A largely greasy protein surface with charged residues scattered through it poses a chemical problem: a binder has to cover the hydrocarbon while leaving each charge with either a partner or access to water. Here that surface is mostly helical and belongs to a cyclic nucleotide-binding domain-containing protein from Actinomycetota. The binder is a 68-residue minibinder that presents two helices to it.

Target sequence: MEDPAVGMSALESMPLFAGVPQHDLQNVLKLGEIRSYEPGGSIVERGDPADALYIILRGVAEVEVGGRQHSMKQGEFFGEMGVITGKKRTATVTATERVDALRIGAQELENFLLHQPQVTLAMMKSLVERLREVQARIDAWAGVW

Starting binder sequence: MSRAARRAADERRLRRMLRELKRAIARDYDALADPDIDEEERDRLEQEVIRRAERLARAQREVRRRYR

A model of the two together, with the target as the first chain:
């Protein structure tokens, strides 16, 4: 990532960070490590230990959930469930074009959440909603008969 | 008790609350695989996560005020 404004634009676009001052968002960008992936490269693989959250700063990735492919783009994040629950990765996330992603390790995420109450609450609400969506897909699959 | 000791105790409390929140999320996650769980129990698990997140956020703000 050669342009820090692109990383900031990605963070500013996230509902997760709504209401977070720009100064604190700059600290989020410094909190992690930016990694780049070529098309076809795996960012995380199913079955791997979940040791980090990823935020897409640039590019597009995709994941298969419940037999469906879902695209993820700038400003979307993933991997938080495993970090928070201690479960292994449940899906493989693959870059479909060049991706720059901010990787935030589990301990760094915990320390950040302890000092950002609005982000903590927003992330937990997002997690609950994501779990409801997964459950609804499981229920629909079982009723395909 | 020194200011540093009070701050350390507050940080330990916040970390404990976060661990409890993580456990609540893990229970909600595990419910995805439970064939006996009904919608009422799922709602209860979800509300527990939100309630704990709200309590943690309130505690975080209170600690921040105390030391700033």
């Amino acid at each position: 990532m050669e342009d820090p404004a692109v990383g900031m634009s990605a963070l500013e676009s996230m509902p997760l960070f709504a209401g977070v001052p720009q100064h604190d968002l700059q600290n989020v960008l410094k909190l992690g490590e930016i990694r780049s992936y070529e098309p076809g490269g795996s960012i995380v693989e199913r079955g791997d230990p979940a040791d980090a959250l990823y935020i897409i700063l640039r590019g597009v990735a995709e994941v298969e959930v419940g037999g469906r492919q879902h695209s993820m783009k700038q400003g979307e994040f993933f991997g938080e469930m495993g970090v928070i629950t201690g479960k292994k990765r449940t899906a493989t996330v693959t870059a479909t074009e060049r991706v720059d992603a901010l990787r935030i390790g589990a301990q760094e995420l915990e320390n950040f959440l302890l000092h950002q109450p609005q982000v903590t609450l927003a992330m937990m609400k997002s997690l609950v909603e994501r779990l409801r969506e997964v459950q609804a897909r499981i229920d629909a699959w079982a009723g395909v008969w | 008790m020194s200011r540093a000791a009070r701050r350390a105790a507050d940080e330990r409390r916040l970390r404990r609350m976060l661990r409890e929140l993580k456990r609540a999320i893990a229970r909600d996650y595990d419910a995805l695989a439970d064939p006996d769980i009904d919608e009422e129990e799922r709602d209860r698990l979800e509300q527990e996560v939100i309630r704990r997140a709200e309590r943690l956020a309130r505690a975080q703000r209170e600690v921040r005020r105390r030391y700033r």

All structures and binding outcomes here are computed from models of the two proteins together, and none is measured. Each variant is built on the running best, initially the starting design, and compared with it. Every change is in the binder.

What happens when D30Y puts an aromatic ring in place of an acid on the first helix?

Prediction: The variant comes out far behind and is set aside. The binder's Asp30 forms a salt bridge with Lys87, in a target loop, whereas with tyrosine the model finds no reliable binding arrangement. A neutral ring cannot supply the negative charge, which suggests that this pairing helps to position the binder.

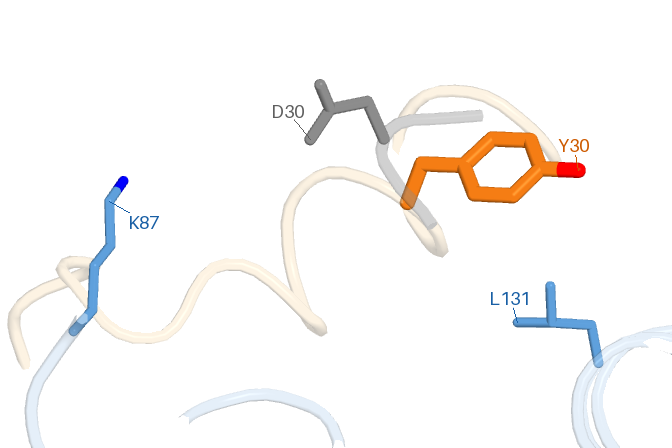
D30Y is shown near the target's Lys87 and Leu131, with the old side chain gray, the new one orange and target residues blue. The close-ups each come from a single predicted structure, whose polar contacts are dashed; the text counts only contacts that most of the models share.

How does the design fare with A57L, on the second helix?

Prediction: It is far inferior by the score. The binder's Ala57 rests against the target's Pro117, and the leucine variant cannot be placed on the target with confidence. Both side chains are nonpolar, so size is the likely problem: a methyl group allows a close approach that leucine may obstruct.

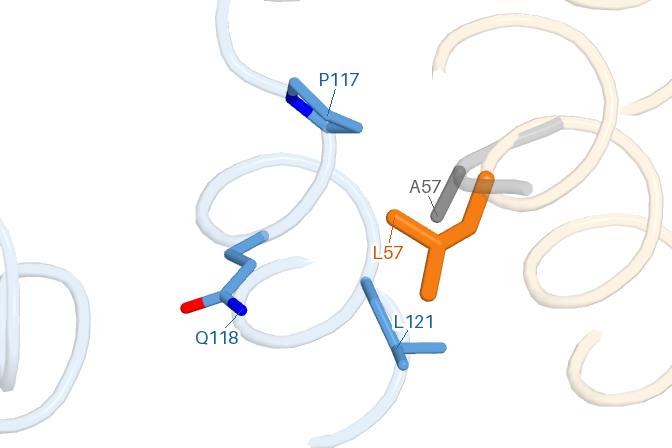
A57L is shown with the target's Pro117, Gln118 and Leu121.

What does L56R do at the neighboring position?

Prediction: Predicted binding is much weaker, and no dependable complex emerges. The binder's Leu56 only grazes the target's Thr120, so the lost contact hardly explains the result. Arginine may bring a charge too near the greasy surface, or disturb the packing between the binder's own helices.

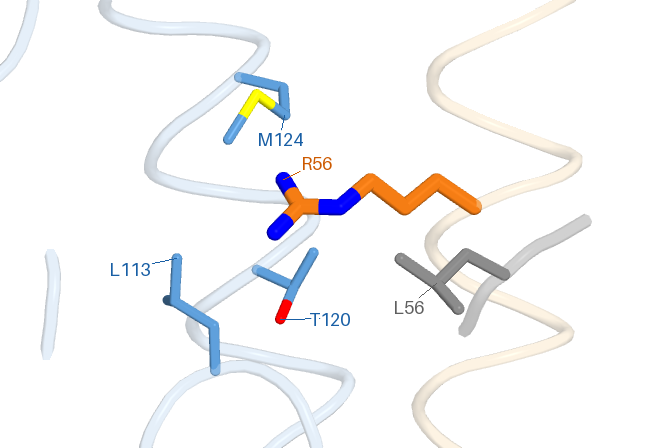
L56R is overlaid on the earlier design's pose, with the target's Leu113, Thr120 and Met124.

What follows when A53E adds an acid to the second helix?

Prediction: This variant falls far behind, with its placement on the target uncertain. The binder's Ala53 lies against the target's Met124. Glutamate probably needs more room than is available, and burying its charge against methionine would cost it favorable interactions with water. The starting design remains the running best.

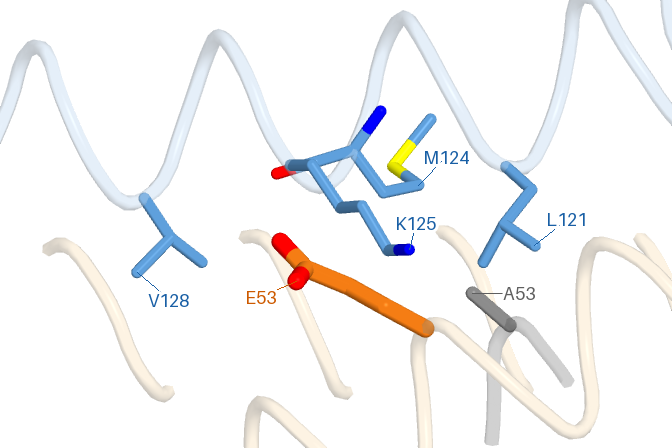
A53E is overlaid on the earlier design's pose, with the target's Leu121, Met124, Lys125 and Val128.

What is the effect of I25V, which removes one carbon from a side chain on the first helix?

Prediction: The variant comes out ahead and becomes the running best. The binder's Ile25 touches the target's Ile84 and Met124. Valine keeps Ile84 and exchanges Met124 for Thr85 and Leu127, while the binder's Val49 picks up Met124. The smaller branched side chain may let both helices settle more comfortably on this nonpolar patch.

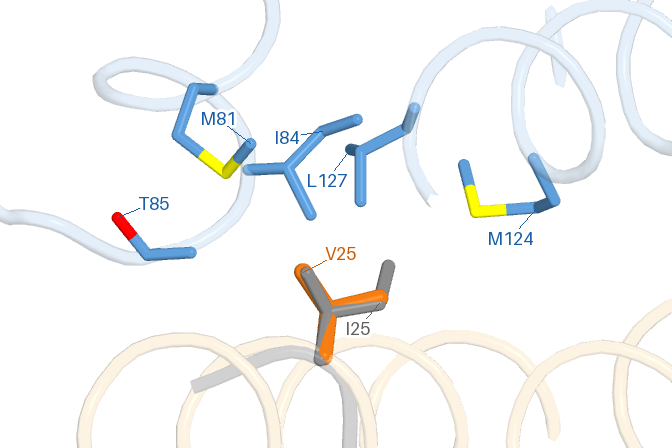
I25V is shown among the target's Met81, Ile84, Thr85, Met124 and Leu127.

How does a charge reversal on the second helix, E46K, affect the design?

Prediction: Predicted binding is weaker, so Glu46 stays. This binder glutamate lies against the target's Val128 and forms a salt bridge with its Arg132. Lysine touches both residues but cannot form the bridge. Placing like charges together probably adds to the cost.

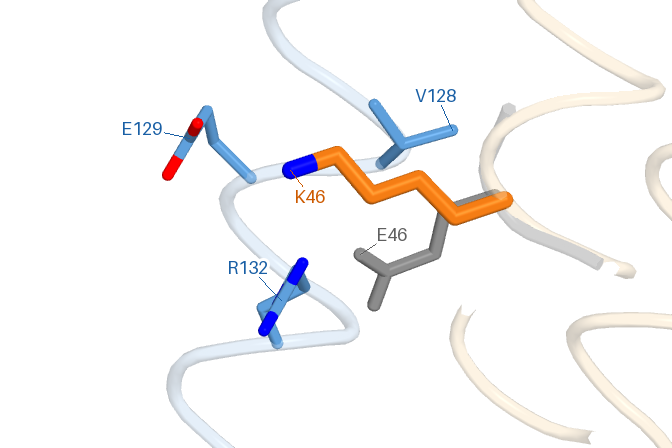
E46K is shown with the target's Val128, Glu129 and Arg132.

What about D43E, which keeps the charge and lengthens the side chain?

Prediction: It is inferior by the score and is dropped. In the running best, the binder's Asp43 also pairs with the target's Arg132, but glutamate makes no lasting contact with the target. A salt bridge depends on geometry as well as charge, and the extra methylene apparently leaves the carboxylate less well placed.

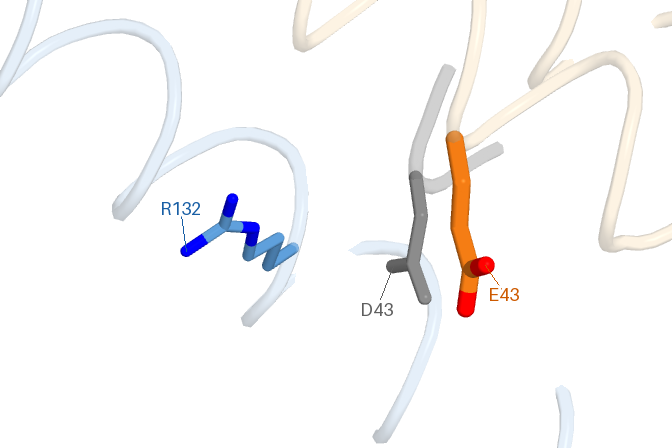
D43E is shown with the target's Arg132.

What happens when R42Q and Q60M are made together on the second helix?

Prediction: The pair comes out ahead, and both changes are carried forward. The binder's Arg42 hydrogen bonds to the target's Gln135, whereas Gln42 simply rests against it. The binder's Gln60 hydrogen bonds to the backbone of the target's Leu113 and Leu114. Met60 gives up those bonds, keeps the packing against Leu114 and Pro117, and reaches Thr120. Elsewhere, the binder's Val25 loses touch with the target's Leu127. Better nonpolar packing could explain the gain, but this variant cannot divide the credit between the changes.

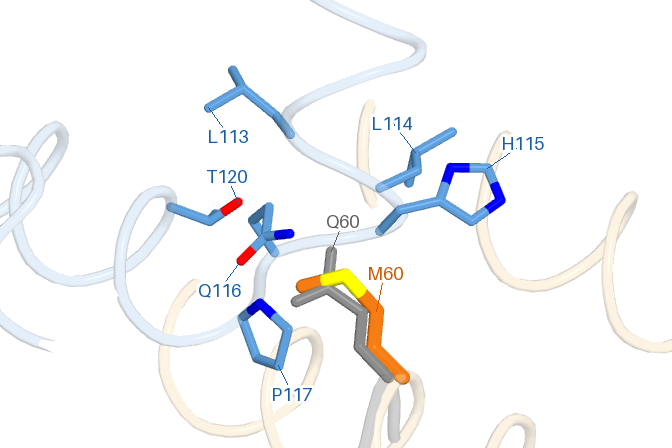
Q60M is shown beside the target's Leu113, Leu114, Pro117 and Thr120.

How does L32V, a shorter side chain on the first helix, compare?

Prediction: It is about level with the running best, which keeps Leu32. Leucine and valine both touch the target's Leu131, Val134 and Gln135, and the valine variant adds a backbone hydrogen bond to Gln135. Either seems to cover this patch adequately, and the added bond brings no clear predicted gain.

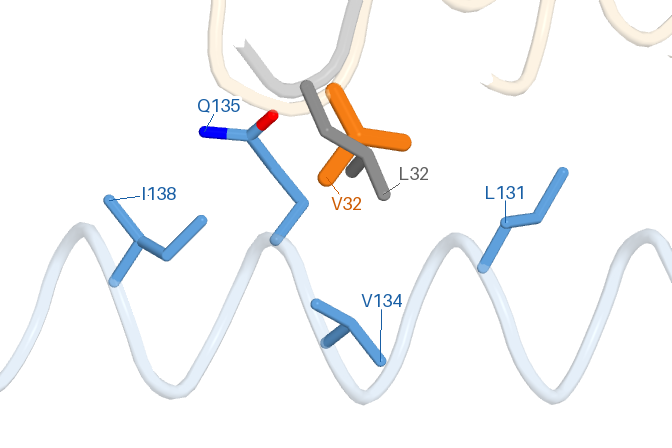
L32V is shown with the target's Leu131, Val134, Gln135 and Ile138.

What does exchanging one aromatic residue for another, Y29W, do on the first helix?

Prediction: Predicted binding is much weaker, and Tyr29 stays. The binder's tyrosine sits against the target's Met81, Thr85, Lys87 and Leu131. Tryptophan retains them all and adds Thr90, so the contacts alone do not explain the loss. The larger ring may fit awkwardly in a space that suits tyrosine.

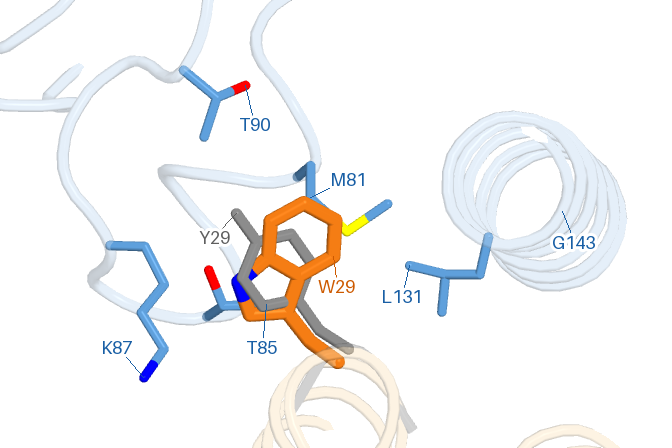
Y29W is shown among the target's Met81, Thr85, Lys87, Thr90 and Leu131.

What is the result of R64L, near the end of the second helix?

Prediction: The variant is far inferior by the score and is not kept. The binder's Arg64 hydrogen bonds to the backbone of the target's His115. Leucine rests against His115 and Pro117 but has no side-chain donor. The polar bond probably secures this end of the binder in a way that greasy contact cannot replace.

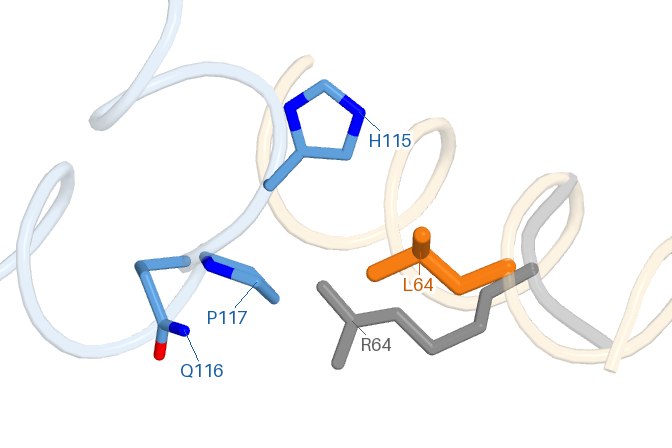
R64L is shown with the target's His115, Gln116 and Pro117.

How does the first helix respond to an aromatic ring introduced by L18F?

Prediction: Predicted binding is stronger, making this the new running best. The binder's Leu18 touches the target's Glu110 and Leu114, and phenylalanine extends that contact to Leu113. The binder's Arg15 also regains a salt bridge with the target's Glu110, seen in the starting design. The broad ring probably fills nonpolar space that leucine leaves open.

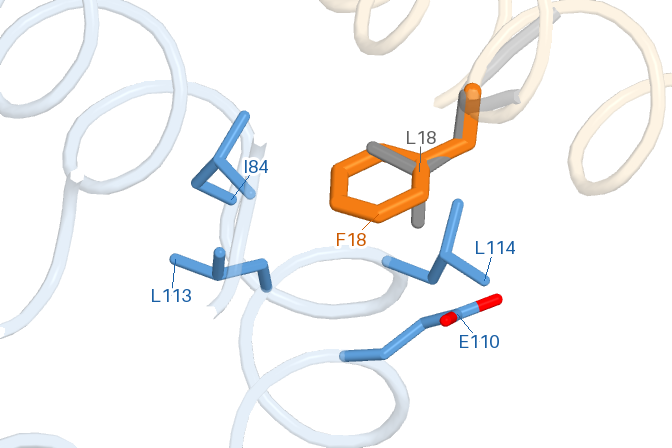
L18F is shown with the target's Ile84, Glu110, Leu113 and Leu114.

What happens when D28W replaces an acid on the same helix with tryptophan?

Prediction: It comes out far behind, so Asp28 stays. The binder's aspartate touches the target's Leu131, and tryptophan also reaches Val128 and Arg132. Meanwhile, the binder's Asp43 loses its salt bridge to Arg132, its Val49 loses contact with Val128, and its Arg15 no longer pairs with the target's Glu110. The ring seems to gain its contacts by displacing existing ones.

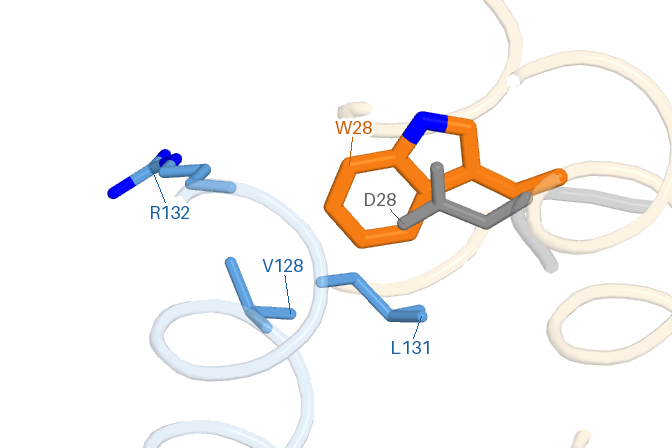
D28W is shown with the target's Val128, Leu131 and Arg132.

What does R7K, early in the first helix, do?

Prediction: Predicted binding is essentially unchanged, and Arg7 is retained. Neither arginine nor lysine holds a contact with the target from this position. Exchanging similar charges away from the interface would be expected to matter little.

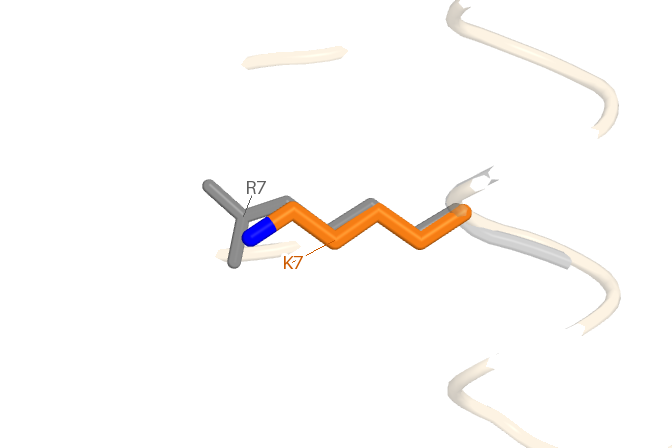
R7K is shown with no target residue close enough to be drawn.

How does L32V fare now that the binder carries Phe18?

Prediction: It again finishes about even and is not adopted. The binder's Leu32 now touches the target's Val134 and Gln135. Valine adds Leu131 and the backbone hydrogen bond to Gln135, while the binder's Arg15 loses its salt bridge with the target's Glu110. These shifts may offset each other, or the position may simply accept either side chain.

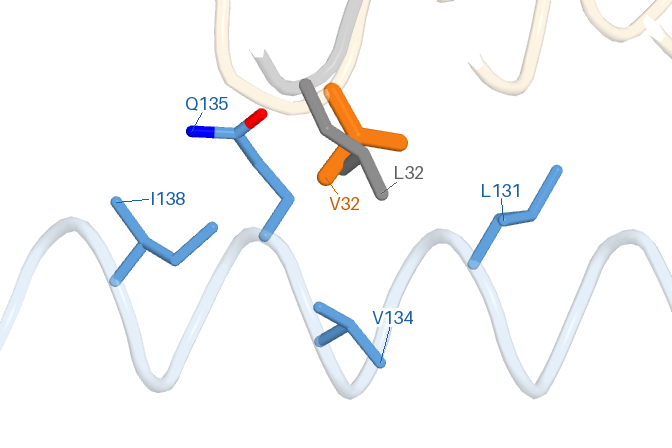
L32V is shown beside the target's Leu131, Val134, Gln135 and Ile138.

What is the effect of Q42T on the second helix?

Prediction: The two designs are comparable by the score, and Gln42 stays. The binder's glutamine rests against the target's Gln135, which the shorter threonine only brushes. That contact therefore appears to contribute little.

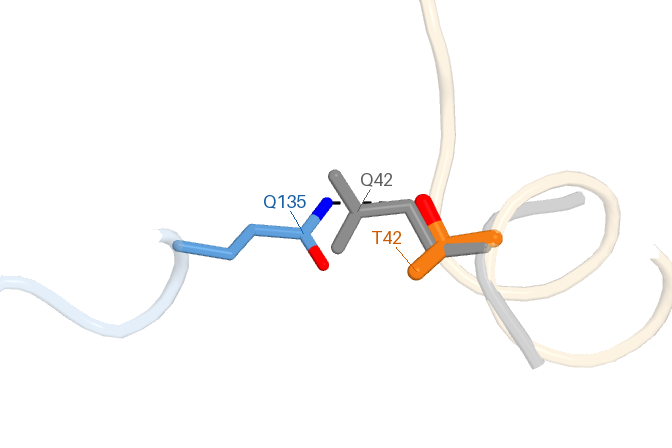
Q42T is shown with the target's Gln135.

What about reversing a charge on the second helix with E39R?

Prediction: There is little difference in predicted binding, and Glu39 is kept. The binder's glutamate makes only glancing contact with the target's Arg132, and arginine has no persistent target contact. Unlike binder position 46, this one seems too peripheral for its charge to matter much.

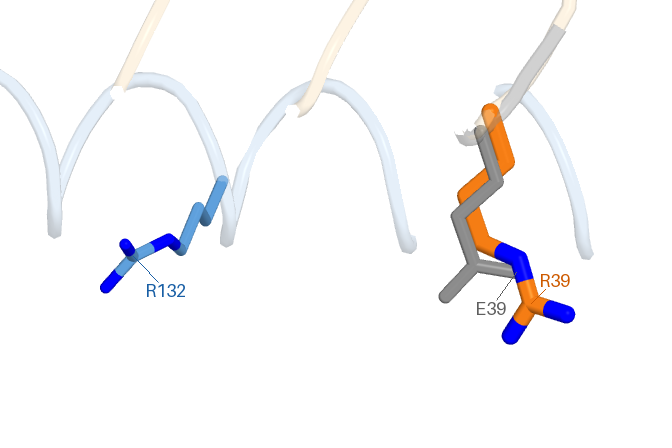
E39R is shown with the target's Arg132.

What happens when M60Q restores the original glutamine while Gln42 and Phe18 stay in place?

Prediction: The variant comes out behind, so Met60 is retained. Glutamine recovers its hydrogen bonds to the backbone of the target's Leu113 and Leu114 and still touches Leu114 and Pro117, but it loses Thr120. The binder's Glu11 gains a hydrogen bond to the target's His115, while its Arg64 loses the bond to that residue's backbone and its Arg15 loses the salt bridge with the target's Glu110. This reversal isolates position 60 and suggests that methionine contributes to the earlier paired gain, perhaps by fitting the nonpolar surface while preserving nearby polar contacts.

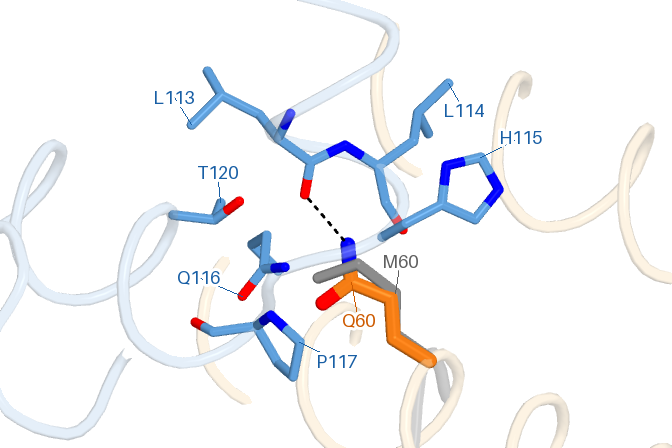
M60Q is shown beside the target's Leu113, Leu114, His115, Pro117 and Thr120.

The best design overall carries L18F, I25V, R42Q and Q60M. It comes out far ahead of the starting design in the prediction, and its interface is modelled with confidence.

Final binder sequence: MSRAARRAADERRLRRMFRELKRAVARDYDALADPDIDEEEQDRLEQEVIRRAERLARAMREVRRRYR

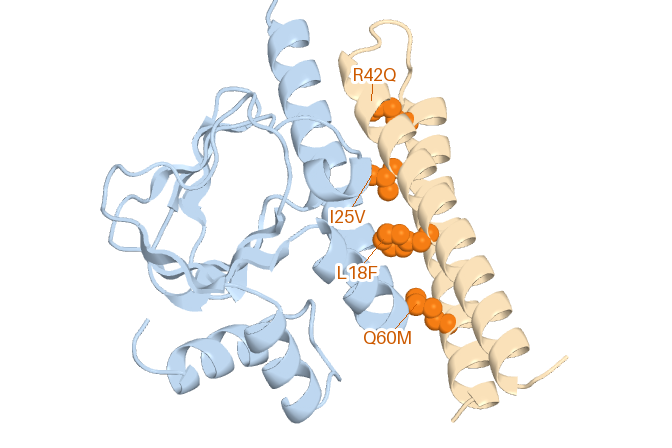
The whole final complex is shown with the target pale blue, the binder pale orange and the side chains that differ from the start as orange spheres.

Against this target, the predictions favor nonpolar side chains matched to the available space. Binder position 18 prefers phenylalanine and position 60 methionine, on the patch around the target's Leu113, Leu114 and Pro117. Position 25 prefers valine against the target's Ile84, and position 29 tyrosine against its Met81, Thr85 and Leu131. Alanines at binder positions 53 and 57 suit the close approach to the target's Met124 and Pro117.

Around that packing, the predictions favor keeping well-placed polar partners: the binder's Asp30 for the target's Lys87, Asp43 and Glu46 for its Arg132, and Arg64 for the backbone of its His115. Binder positions 7, 32, 39 and 42 tolerate the alternatives tried. The changes to avoid are tryptophan at 28 or 29, extra bulk at 57, charge at 53 or 56, and any that break those polar pairings, even with a side chain of the same charge.